# Antibody Fv design against a conserved domain protein from Aquificota

Target sequence: MEIKVKYRGKEQVLRFDKEKVTASDILKALGLSSEHAFVAKNGEIASEDEIISPEDSIKVVNAISGG

Starting Fv, with heavy chain (HC) and light chain (LC) each numbered sequentially: VH: EVQLVESGGGLVQPGGSLRLSCAASGFTISDYHIHWVRQAPGKGLEWVAYIAASVGVLSYADSVKGRFTISADTSKNTAYLQMNSLRAEDTAVYYCARSDVRGGVWSGFSYWGQGTLVTVSS VL: DIQMTQSPSSLSASVGDRVTITCRASQSIDYLLAWYQQKPGKAPKLLIYSASSLQSGVPSRFSGSGSGTDFTLTISSLQPEDFATYYCQQVLLVSSTFGQGTKVEIK

Backbone model:
């Protein structure tokens, strides 16, 4: 399953070798923890176990970590 | 201690295949991301492929898509790079590397293997 | 894809010199940039992560700066063991591409 994700202003495609993809899986694929980031699914914050589909608009947002 | 050891390199003819292994010790590969990075003789580093084994995510450089397959066997704590339809330009030292996370973001590759040489020549 | 362009491709310097290497990303990568040192026949060694944070065990003469698209690696006083090739890397995308490298040679 391919999920298109926007993270820090850049869109990329994540290719999963499974068909059940959660918001937590998106974070793990980007090397993020739910303590430092969250997924917005179709403009709304998703819980860690929320199911993601290829049609969803996915944005990943860091908690403020400063640069 | 954390260690990555590549193996499986060698001499192969164009159009041939090779499977590289990246044996990990001192950590569980499903807790991290494993990358393959290659370096042609006298050239720079080229990112090749990535696997996040715990979630089943794969990614490939355009130069190898459709020809290379990355995988992992978590029971053996080992990642693999299956290389098919090899070309002369695939000649390189192939490294595996572990990405680290610091402060909730990727921080680069702190651990690298020693590399394994793949030579594609007739 | 995010292209990483290093400058210069090579330089010659003497022990004690201040050396500056630049890296430019084709798009903003915030501070998600790493610097590596590589000596002939060896795997790369991580020097700097998150643009400016020094990796454990790396001498304090190495420093990094920048954010967004423009980044700099500085060696404040070049030592004999610092003659090597240096690479920058973006780590924003899972496809974590490298710059083409900068070779630092003894003058």
């Amino acid at each position: 399953m391919e999920i298109k994700v926007k993270y820090r202003g850049k869109e990329q495609v994540l290719r999963f070798d499974k068909e059940k993809v959660t918001a937590s899986d998106i974070l793990k694929a980007l090397g993020l923890s739910s303590e430092h980031a969250f997924v917005a699914k179709n403009g709304e914050i998703a819980s860690e176990d929320e199911i993601i589909s290829p049609e969803d608009s996915i944005k990943v947002v860091n908690a403020i970590s400063g640069g | 201690e954390v260690q990555l050891v590549e193996s499986g390199g060698g001499l192969v003819q164009p159009g041939g295949s090779l499977r590289l292994s990246c044996a990990a010790s001192g950590f569980t590969i499903s807790d991290y991301h494993i990358h393959w990075v290659r370096q042609a003789p006298g050239k720079g580093l080229e990112w090749v492929a990535y696997i996040a084994a715990s979630v089943g995510v794969l990614s490939y450089a355009d130069s190898v898509k459709g020809r290379f397959t990355i995988s992992a066997d978590t029971s053996k704590n080992t990642a693999y790079l299956q290389m098919n339809s090899l070309r002369a330009e695939d000649t390189a030292v192939y490294y595996c590397a572990r990405s680290d996370v610091r402060g909730g973001v990727w921080s680069g590759f702190s651990y690298w293997g020693q590399g394994t040489l793949v030579t594609v020549s007739s | 894809d995010i292209q990483m362009t290093q400058s210069p491709s090579s330089l010659s310097a003497s022990v004690g010199d201040r050396v500056t290497i630049t890296c430019r990303a084709s798009q903003s990568i915030d501070y998600l940039l790493a610097w590596y040192q590589q000596k002939p026949g060896k795997a790369p060694k991580l020097l700097i992560y998150s643009a400016s944070s020094l990796q454990s065990g790396v001498p304090s003469r190495f420093s990094g700066s920048g954010s967004g698209t423009d980044f700099t690696l500085t060696i404040s006083s070049l030592q004999p063991e610092d003659f090597a090739t240096y690479y920058c890397q973006q780590v924003l995308l899972v496809s974590s591409t490298f710059g083409q490298g900068t070779k630092v040679e003894i003058k």

Every structure and binding effect described here is predicted by computation, not measured.

## HC CDR2, HC CDR3 and the light-chain loops

Trial 1 changes HC Gly104 to Ile, HC Val105 to Trp, LC Asp30 to Ile and LC Leu92 to Gln, and is predicted to bind far worse than the starting design. No reliable pose emerges. Isoleucine cannot keep the salt bridge from LC Asp30 to target Arg8, and the larger HC residues may crowd CDR3, but the effects cannot be separated.

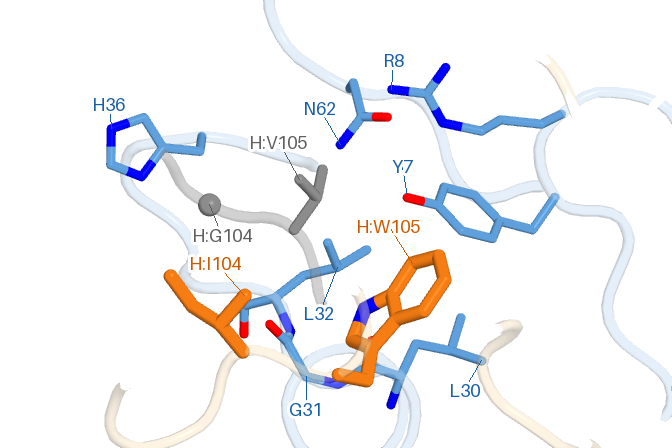
HC Val105 to Trp and Gly104 to Ile, overlaid on the earlier pose near target Tyr7, Leu32 and Asn62, with old side chains gray, new ones orange and target residues blue. Throughout, dashed lines are the polar contacts of just the one model drawn; only those that persist from model to model count as bonds in the text.

Trial 2 combines HC Val57 to Ile, LC Asp30 to Phe, LC Leu32 to Tyr and LC Leu92 to Asp. Affinity is expected to fall sharply, and the placement is uncertain. The salt bridge is again removed, and a charge replaces LC Leu92, which lies against target Tyr7, Arg8 and Lys10. Either could contribute.

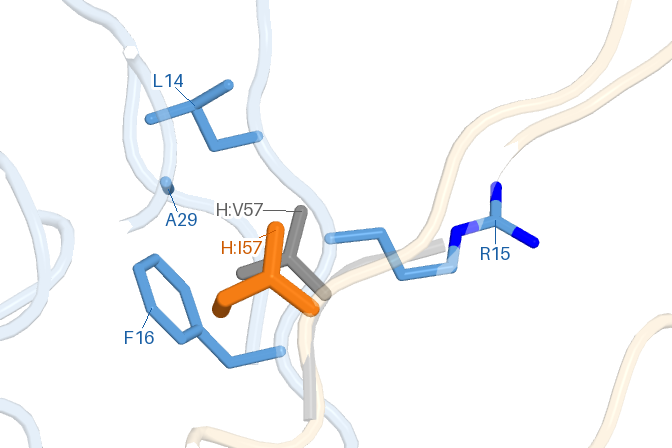
HC Val57 to Ile, overlaid on the earlier pose beside target Leu14, Phe16 and Ala29.

Trial 3, HC Trp106 to Pro, is predicted to bind far better and becomes the current lead. Tryptophan rests on target Leu30 and Gly31 and hydrogen bonds to the Leu30 backbone, whereas proline only grazes Tyr7, Leu30 and Leu32. These contacts do not explain the gain. Proline may stiffen CDR3, or removing the bulky ring may let the loop settle.

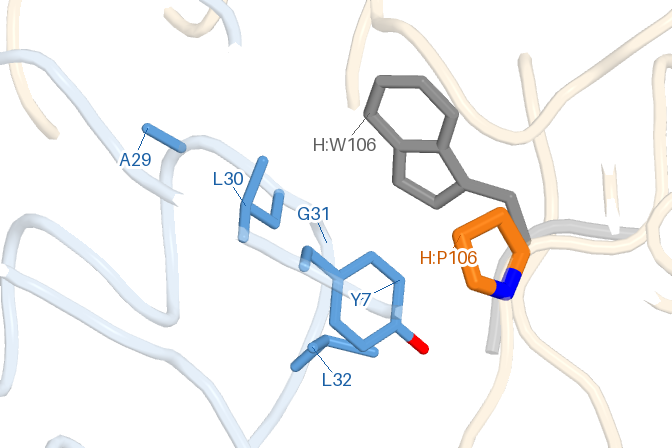
HC Trp106 to Pro near target Tyr7, Leu30, Gly31 and Leu32.

## Around target Lys28, Ala29 and Arg8

In trial 4, HC Tyr50 to Phe, HC Val55 to Thr, LC Ser28 to Phe and LC Leu93 to Ile together come out far behind in the prediction, with no dependable pose. HC Tyr50 loses the hydroxyl that bonds to the target Ala29 backbone, and HC position 55 turns polar beside target Phe16. No single cause is isolated.

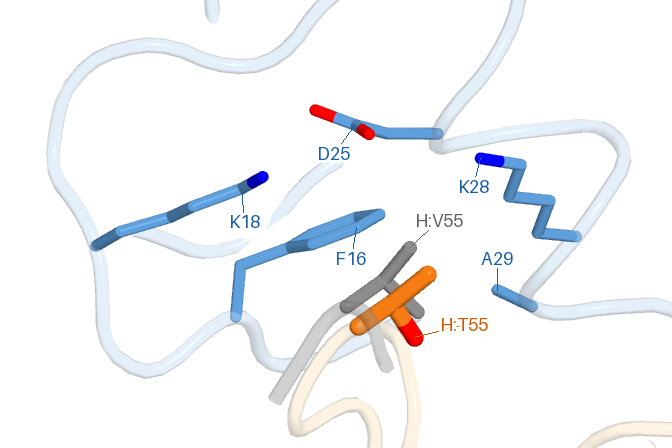
HC Val55 to Thr, overlaid on the earlier pose near target Phe16, Asp25, Lys28 and Ala29.

Trial 5, HC His33 to Asp, is expected to reduce affinity greatly. This CDR1 histidine hydrogen bonds to the backbone of target Lys28 and leans on Ala29 and Leu30. Aspartate hardly reaches them, and the backbone bond between HC Leu58 and target Arg15 also disappears. A short carboxylate probably suits this helix end poorly because it cannot donate a hydrogen bond to a carbonyl.

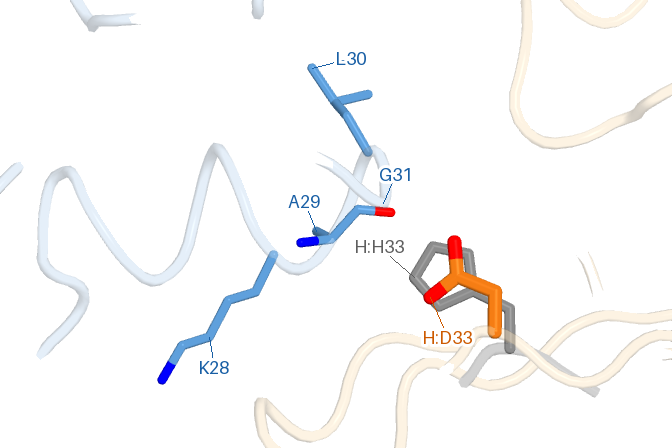
HC His33 to Asp beside target Lys28, Ala29 and Leu30.

With LC Asp30 to Lys, trial 6 is predicted to bind much worse and yields no trustworthy pose. A positive charge replaces the salt-bridge partner of target Arg8. Since isoleucine and phenylalanine here also accompany large predicted losses, the acid itself appears important.

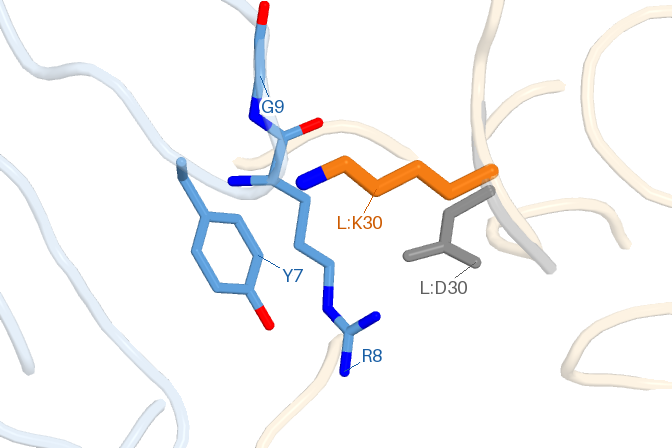
LC Asp30 to Lys, overlaid on the earlier pose beside target Arg8.

Trial 7, HC Val105 to Glu, leaves predicted affinity about unchanged and is not kept. Valine makes only glancing contact, while glutamate forms a salt bridge with target Arg8, hydrogen bonds to Tyr7 and lies against Leu32. Losses elsewhere may offset this: HC Gly104 releases target Asn62, HC His33 leaves Leu30 and HC Val55 leaves Phe16.

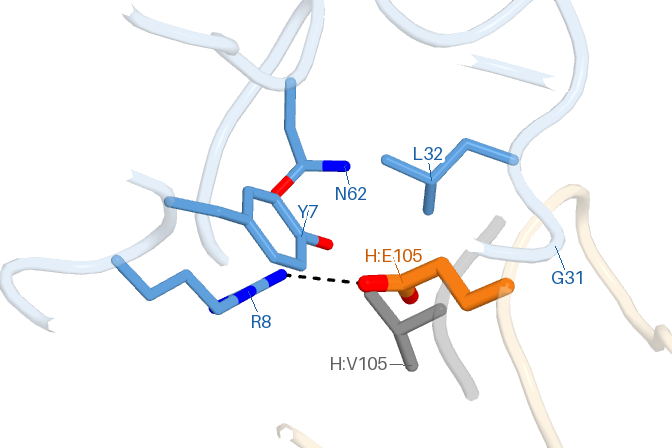
HC Val105 to Glu near target Tyr7, Arg8 and Leu32.

Trial 8 pairs HC Val55 to Ile with HC Val101 to Pro and comes out behind in the prediction. Isoleucine keeps target Asp25, Lys28 and Ala29 but loses Phe16, and proline largely withdraws from Gly31. HC His33 also loses target Leu30. Looser packing plausibly accounts for the decline.

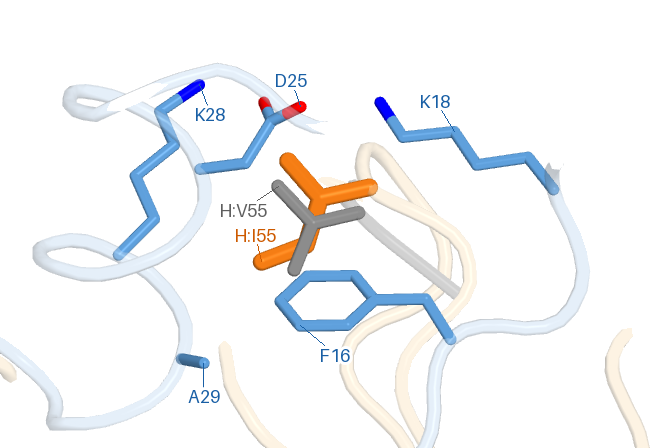
HC Val55 to Ile near target Phe16, Asp25, Lys28 and Ala29.

Trial 9 makes four HC replacements, Ser54 to Asp, Val57 to Ile, Val101 to Arg and Gly104 to Phe, and is predicted to bind far worse. Its pose is unresolved. Extra bulk where HC Val101 meets target Gly31 and HC Gly104 meets Asn62 could obstruct docking, but this is conjecture.

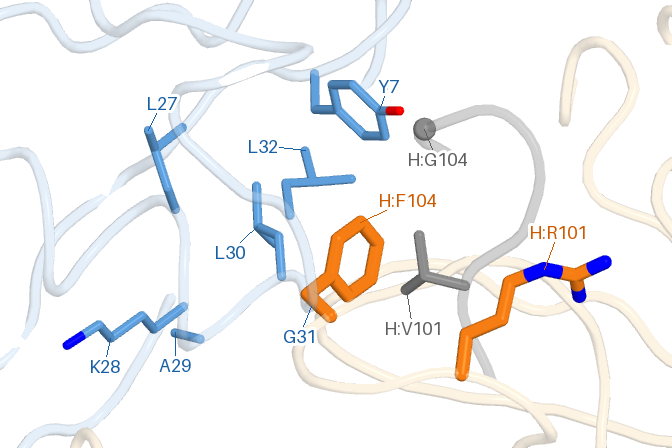
HC Gly104 to Phe and Val101 to Arg, overlaid on the earlier pose near target Tyr7 and Leu27 through Leu32.

## HC CDR2 and CDR3 with LC CDR1

In trial 10, HC Gly56 to Ser, HC Gly104 to Thr and LC Gln27 to Trp are expected to enhance affinity, and this design becomes the current lead. Serine keeps the backbone bond to target Asp17 and adds contact with Asp17 and Lys18. Threonine retains the bond to target Asn62 and reaches His36. Tryptophan gives up glutamine's hydrogen bond to target Lys10 but still lies along that residue. The added surface contact may help, though no replacement earns credit alone.

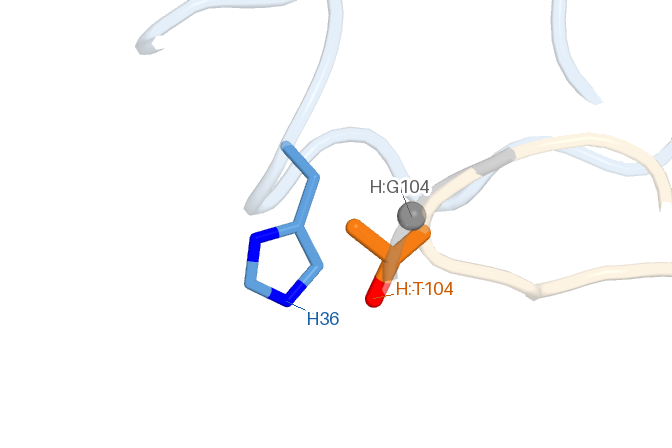
HC Gly104 to Thr beside target His36.

Trial 11 combines HC Val105 to Glu with LC Trp27 to Phe. It is predicted to bind better, and both are carried forward. Glutamate again engages target Tyr7 and Arg8, while phenylalanine covers Gly9 as well as Lys10. HC Thr104 gains a further hydrogen bond to target Asn62, although HC Val55 leaves Phe16. Because glutamate alone was neutral in trial 7, the gain may reflect the phenylalanine or the changed surroundings.

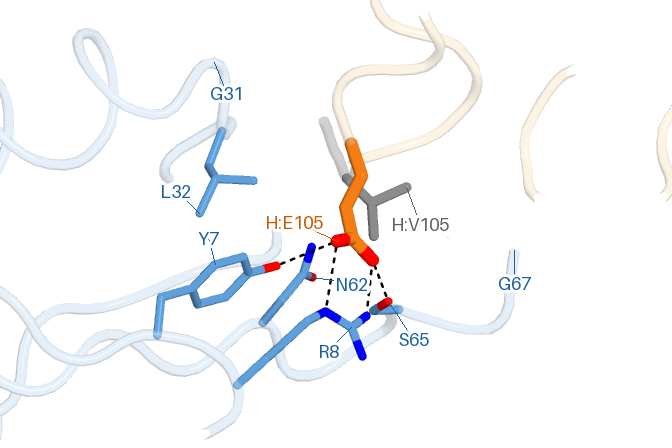
HC Val105 to Glu near target Tyr7, Arg8 and Asn62.

Trial 12 changes HC Ala52 to Leu, HC Val57 to Ala, HC Thr104 to Gly and LC Tyr31 to His. It comes out ahead in the prediction and takes over as the current lead. Leucine reaches target Lys28, alanine keeps only Phe16, and glycine trades His36 and Asn62 for a backbone bond with Ser33. Histidine drops tyrosine's hydrogen bonds to target Arg8 and Ser65.

Elsewhere, HC Val55 and LC Leu92 gain backbone hydrogen bonds to target Lys18 and Gln12, respectively, and HC Leu58 settles against Arg15. HC Tyr50 and Val55 release target Ala29, and HC Glu105 releases Tyr7. The Fv seems to shift toward more backbone bonding, which may outweigh these losses.

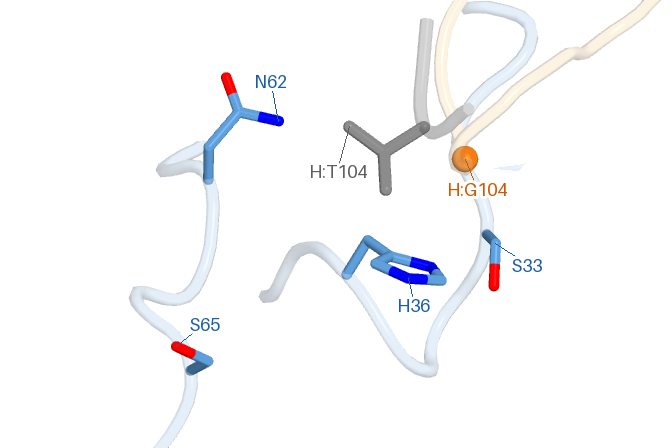
HC Thr104 to Gly near target Ser33, His36 and Asn62.

## Target Arg8 to Gln12 and Lys28 to His36

Trial 13, LC Leu32 to Asn, has little predicted effect and is set aside. Asparagine hydrogen bonds to target Arg8, which leucine only brushes. LC Leu93 gains target Lys10, but LC Leu92 loses both Lys10 and its bond to Gln12, so the changes may cancel.

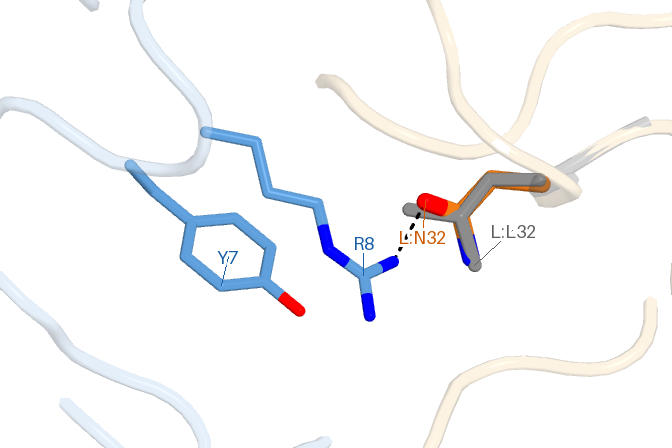
LC Leu32 to Asn beside target Tyr7 and Arg8.

Trial 14, HC His33 to Gln with LC Leu93 to Ser, comes out level in the prediction, so the current lead stands. Glutamine preserves the hydrogen bonds to the backbone of target Lys28 and Ala29, though not the packing on Ala29. Serine mostly leaves target Gln12, while HC Tyr50 regains its Ala29 bond. Compared with aspartate in trial 5, this suggests that HC position 33 needs a hydrogen-bond donor.

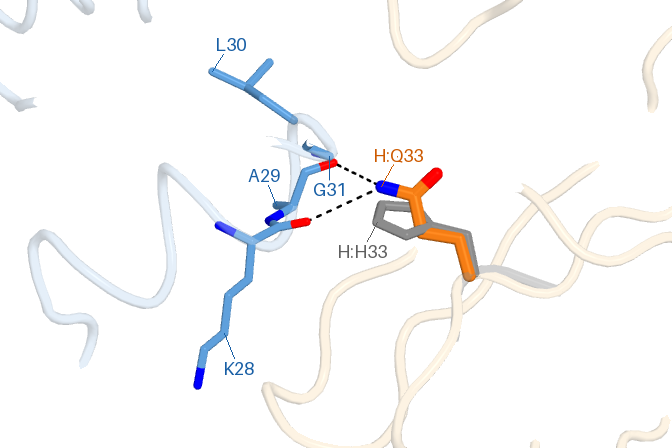
HC His33 to Gln beside target Lys28 and Ala29.

In trial 15, HC Leu52 to Asp, HC Ala57 to Val and HC Gly104 to Met are expected to reduce affinity. Aspartate barely meets target Lys28 despite their opposite charges, and valine recovers Ala29. Methionine returns to target His36 and Asn62, with the Ser33 bond passing to HC Gly103. HC Pro106 moves from target Gly31 to Tyr7, and LC Val94 loses Leu30. Lost packing may matter, but these mixed changes identify no single cause.

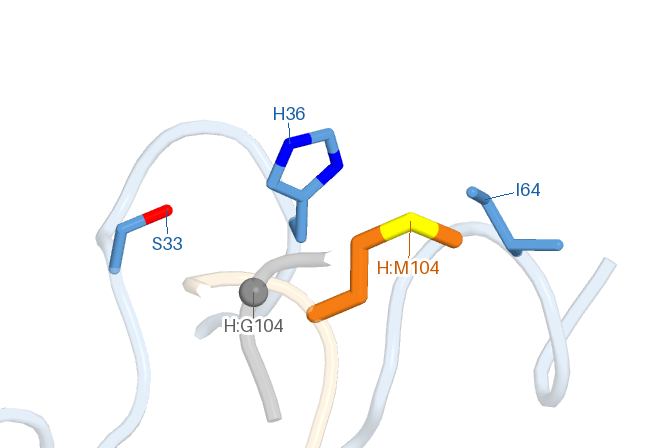
HC Gly104 to Met near target Ser33 and His36.

Trial 16 introduces HC His33 to Leu, HC Gly103 to Pro, HC Pro106 to Ser and LC Leu93 to Pro. It is predicted to bind far worse, without a credible pose. Leucine cannot supply histidine's hydrogen bonds, and moving prolines may reshape both CDR3 loops.

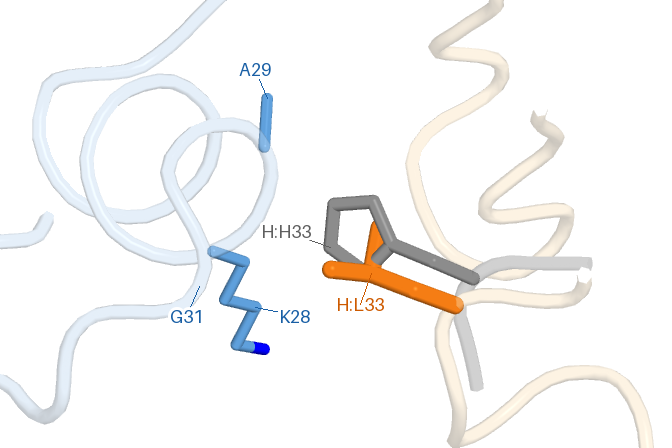
HC His33 to Leu, overlaid on the earlier pose near target Lys28, Ala29 and Gly31.

Trial 17, LC His31 to Tyr with LC Ser96 to Tyr, is predicted to bind about as well as the current lead and is not adopted. LC Tyr31 restores packing and a hydrogen bond with target Arg8, while LC Tyr96 only skims Ala29. LC Leu93 gains target Lys10 as LC Ile2 and Leu92 lose it, and LC Val94 leaves Leu30, suggesting an even trade.

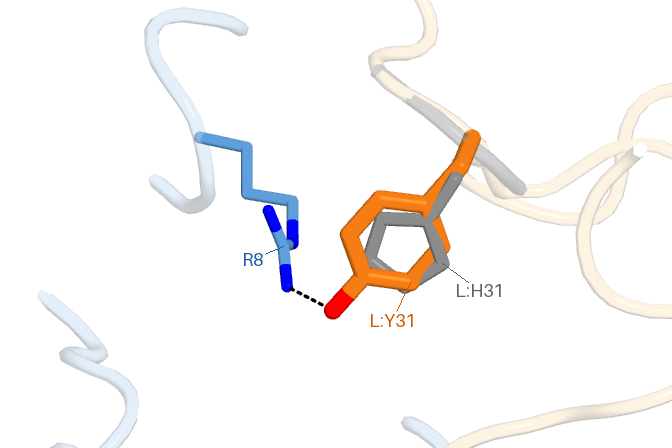
LC His31 to Tyr beside target Arg8.

## The interface as a whole

The best design is that of trial 12, which has a confidently modelled interface and is predicted to bind far better than the start. It carries HC Leu52, Ser56, Ala57, Glu105 and Pro106, with LC Phe27 and His31.

Final sequence: VH: EVQLVESGGGLVQPGGSLRLSCAASGFTISDYHIHWVRQAPGKGLEWVAYILASVSALSYADSVKGRFTISADTSKNTAYLQMNSLRAEDTAVYYCARSDVRGGEPSGFSYWGQGTLVTVSS VL: DIQMTQSPSSLSASVGDRVTITCRASFSIDHLLAWYQQKPGKAPKLLIYSASSLQSGVPSRFSGSGSGTDFTLTISSLQPEDFATYYCQQVLLVSSTFGQGTKVEIK

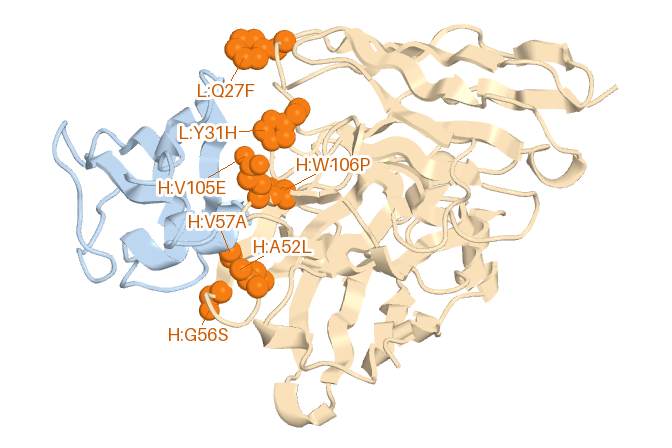
The final complex, with the target pale blue, the binder pale orange and side chains that differ from the start as orange spheres.

The clearest predicted preferences are an acid at LC position 30 facing target Arg8, a hydrogen-bond donor such as histidine or glutamine at HC position 33 facing the Lys28 and Ala29 backbone, and proline rather than tryptophan at HC position 106 near Gly31.

With less certainty, since these residues were changed in groups or not at all, the predictions favor HC Leu52, Val55 and Ala57 as nonpolar cover for target Phe16 and Lys28, and HC Val101 against Gly31. They also favor a small residue at HC position 104, and LC Phe27 and Leu92 along target Lys10. Backbone bonds from HC Ser56 and Leu58 to target Asp17 and Arg15, and from LC Leu92 and Val94 to Gln12, complete the interface.

The predictions disfavor a positive charge at LC position 30, an acid at HC position 33 and, tentatively, bulk at HC position 104. Extra bonds to target Arg8, as from HC Glu105 or LC Asn32, bring no predicted gain on their own when neighboring contacts are lost.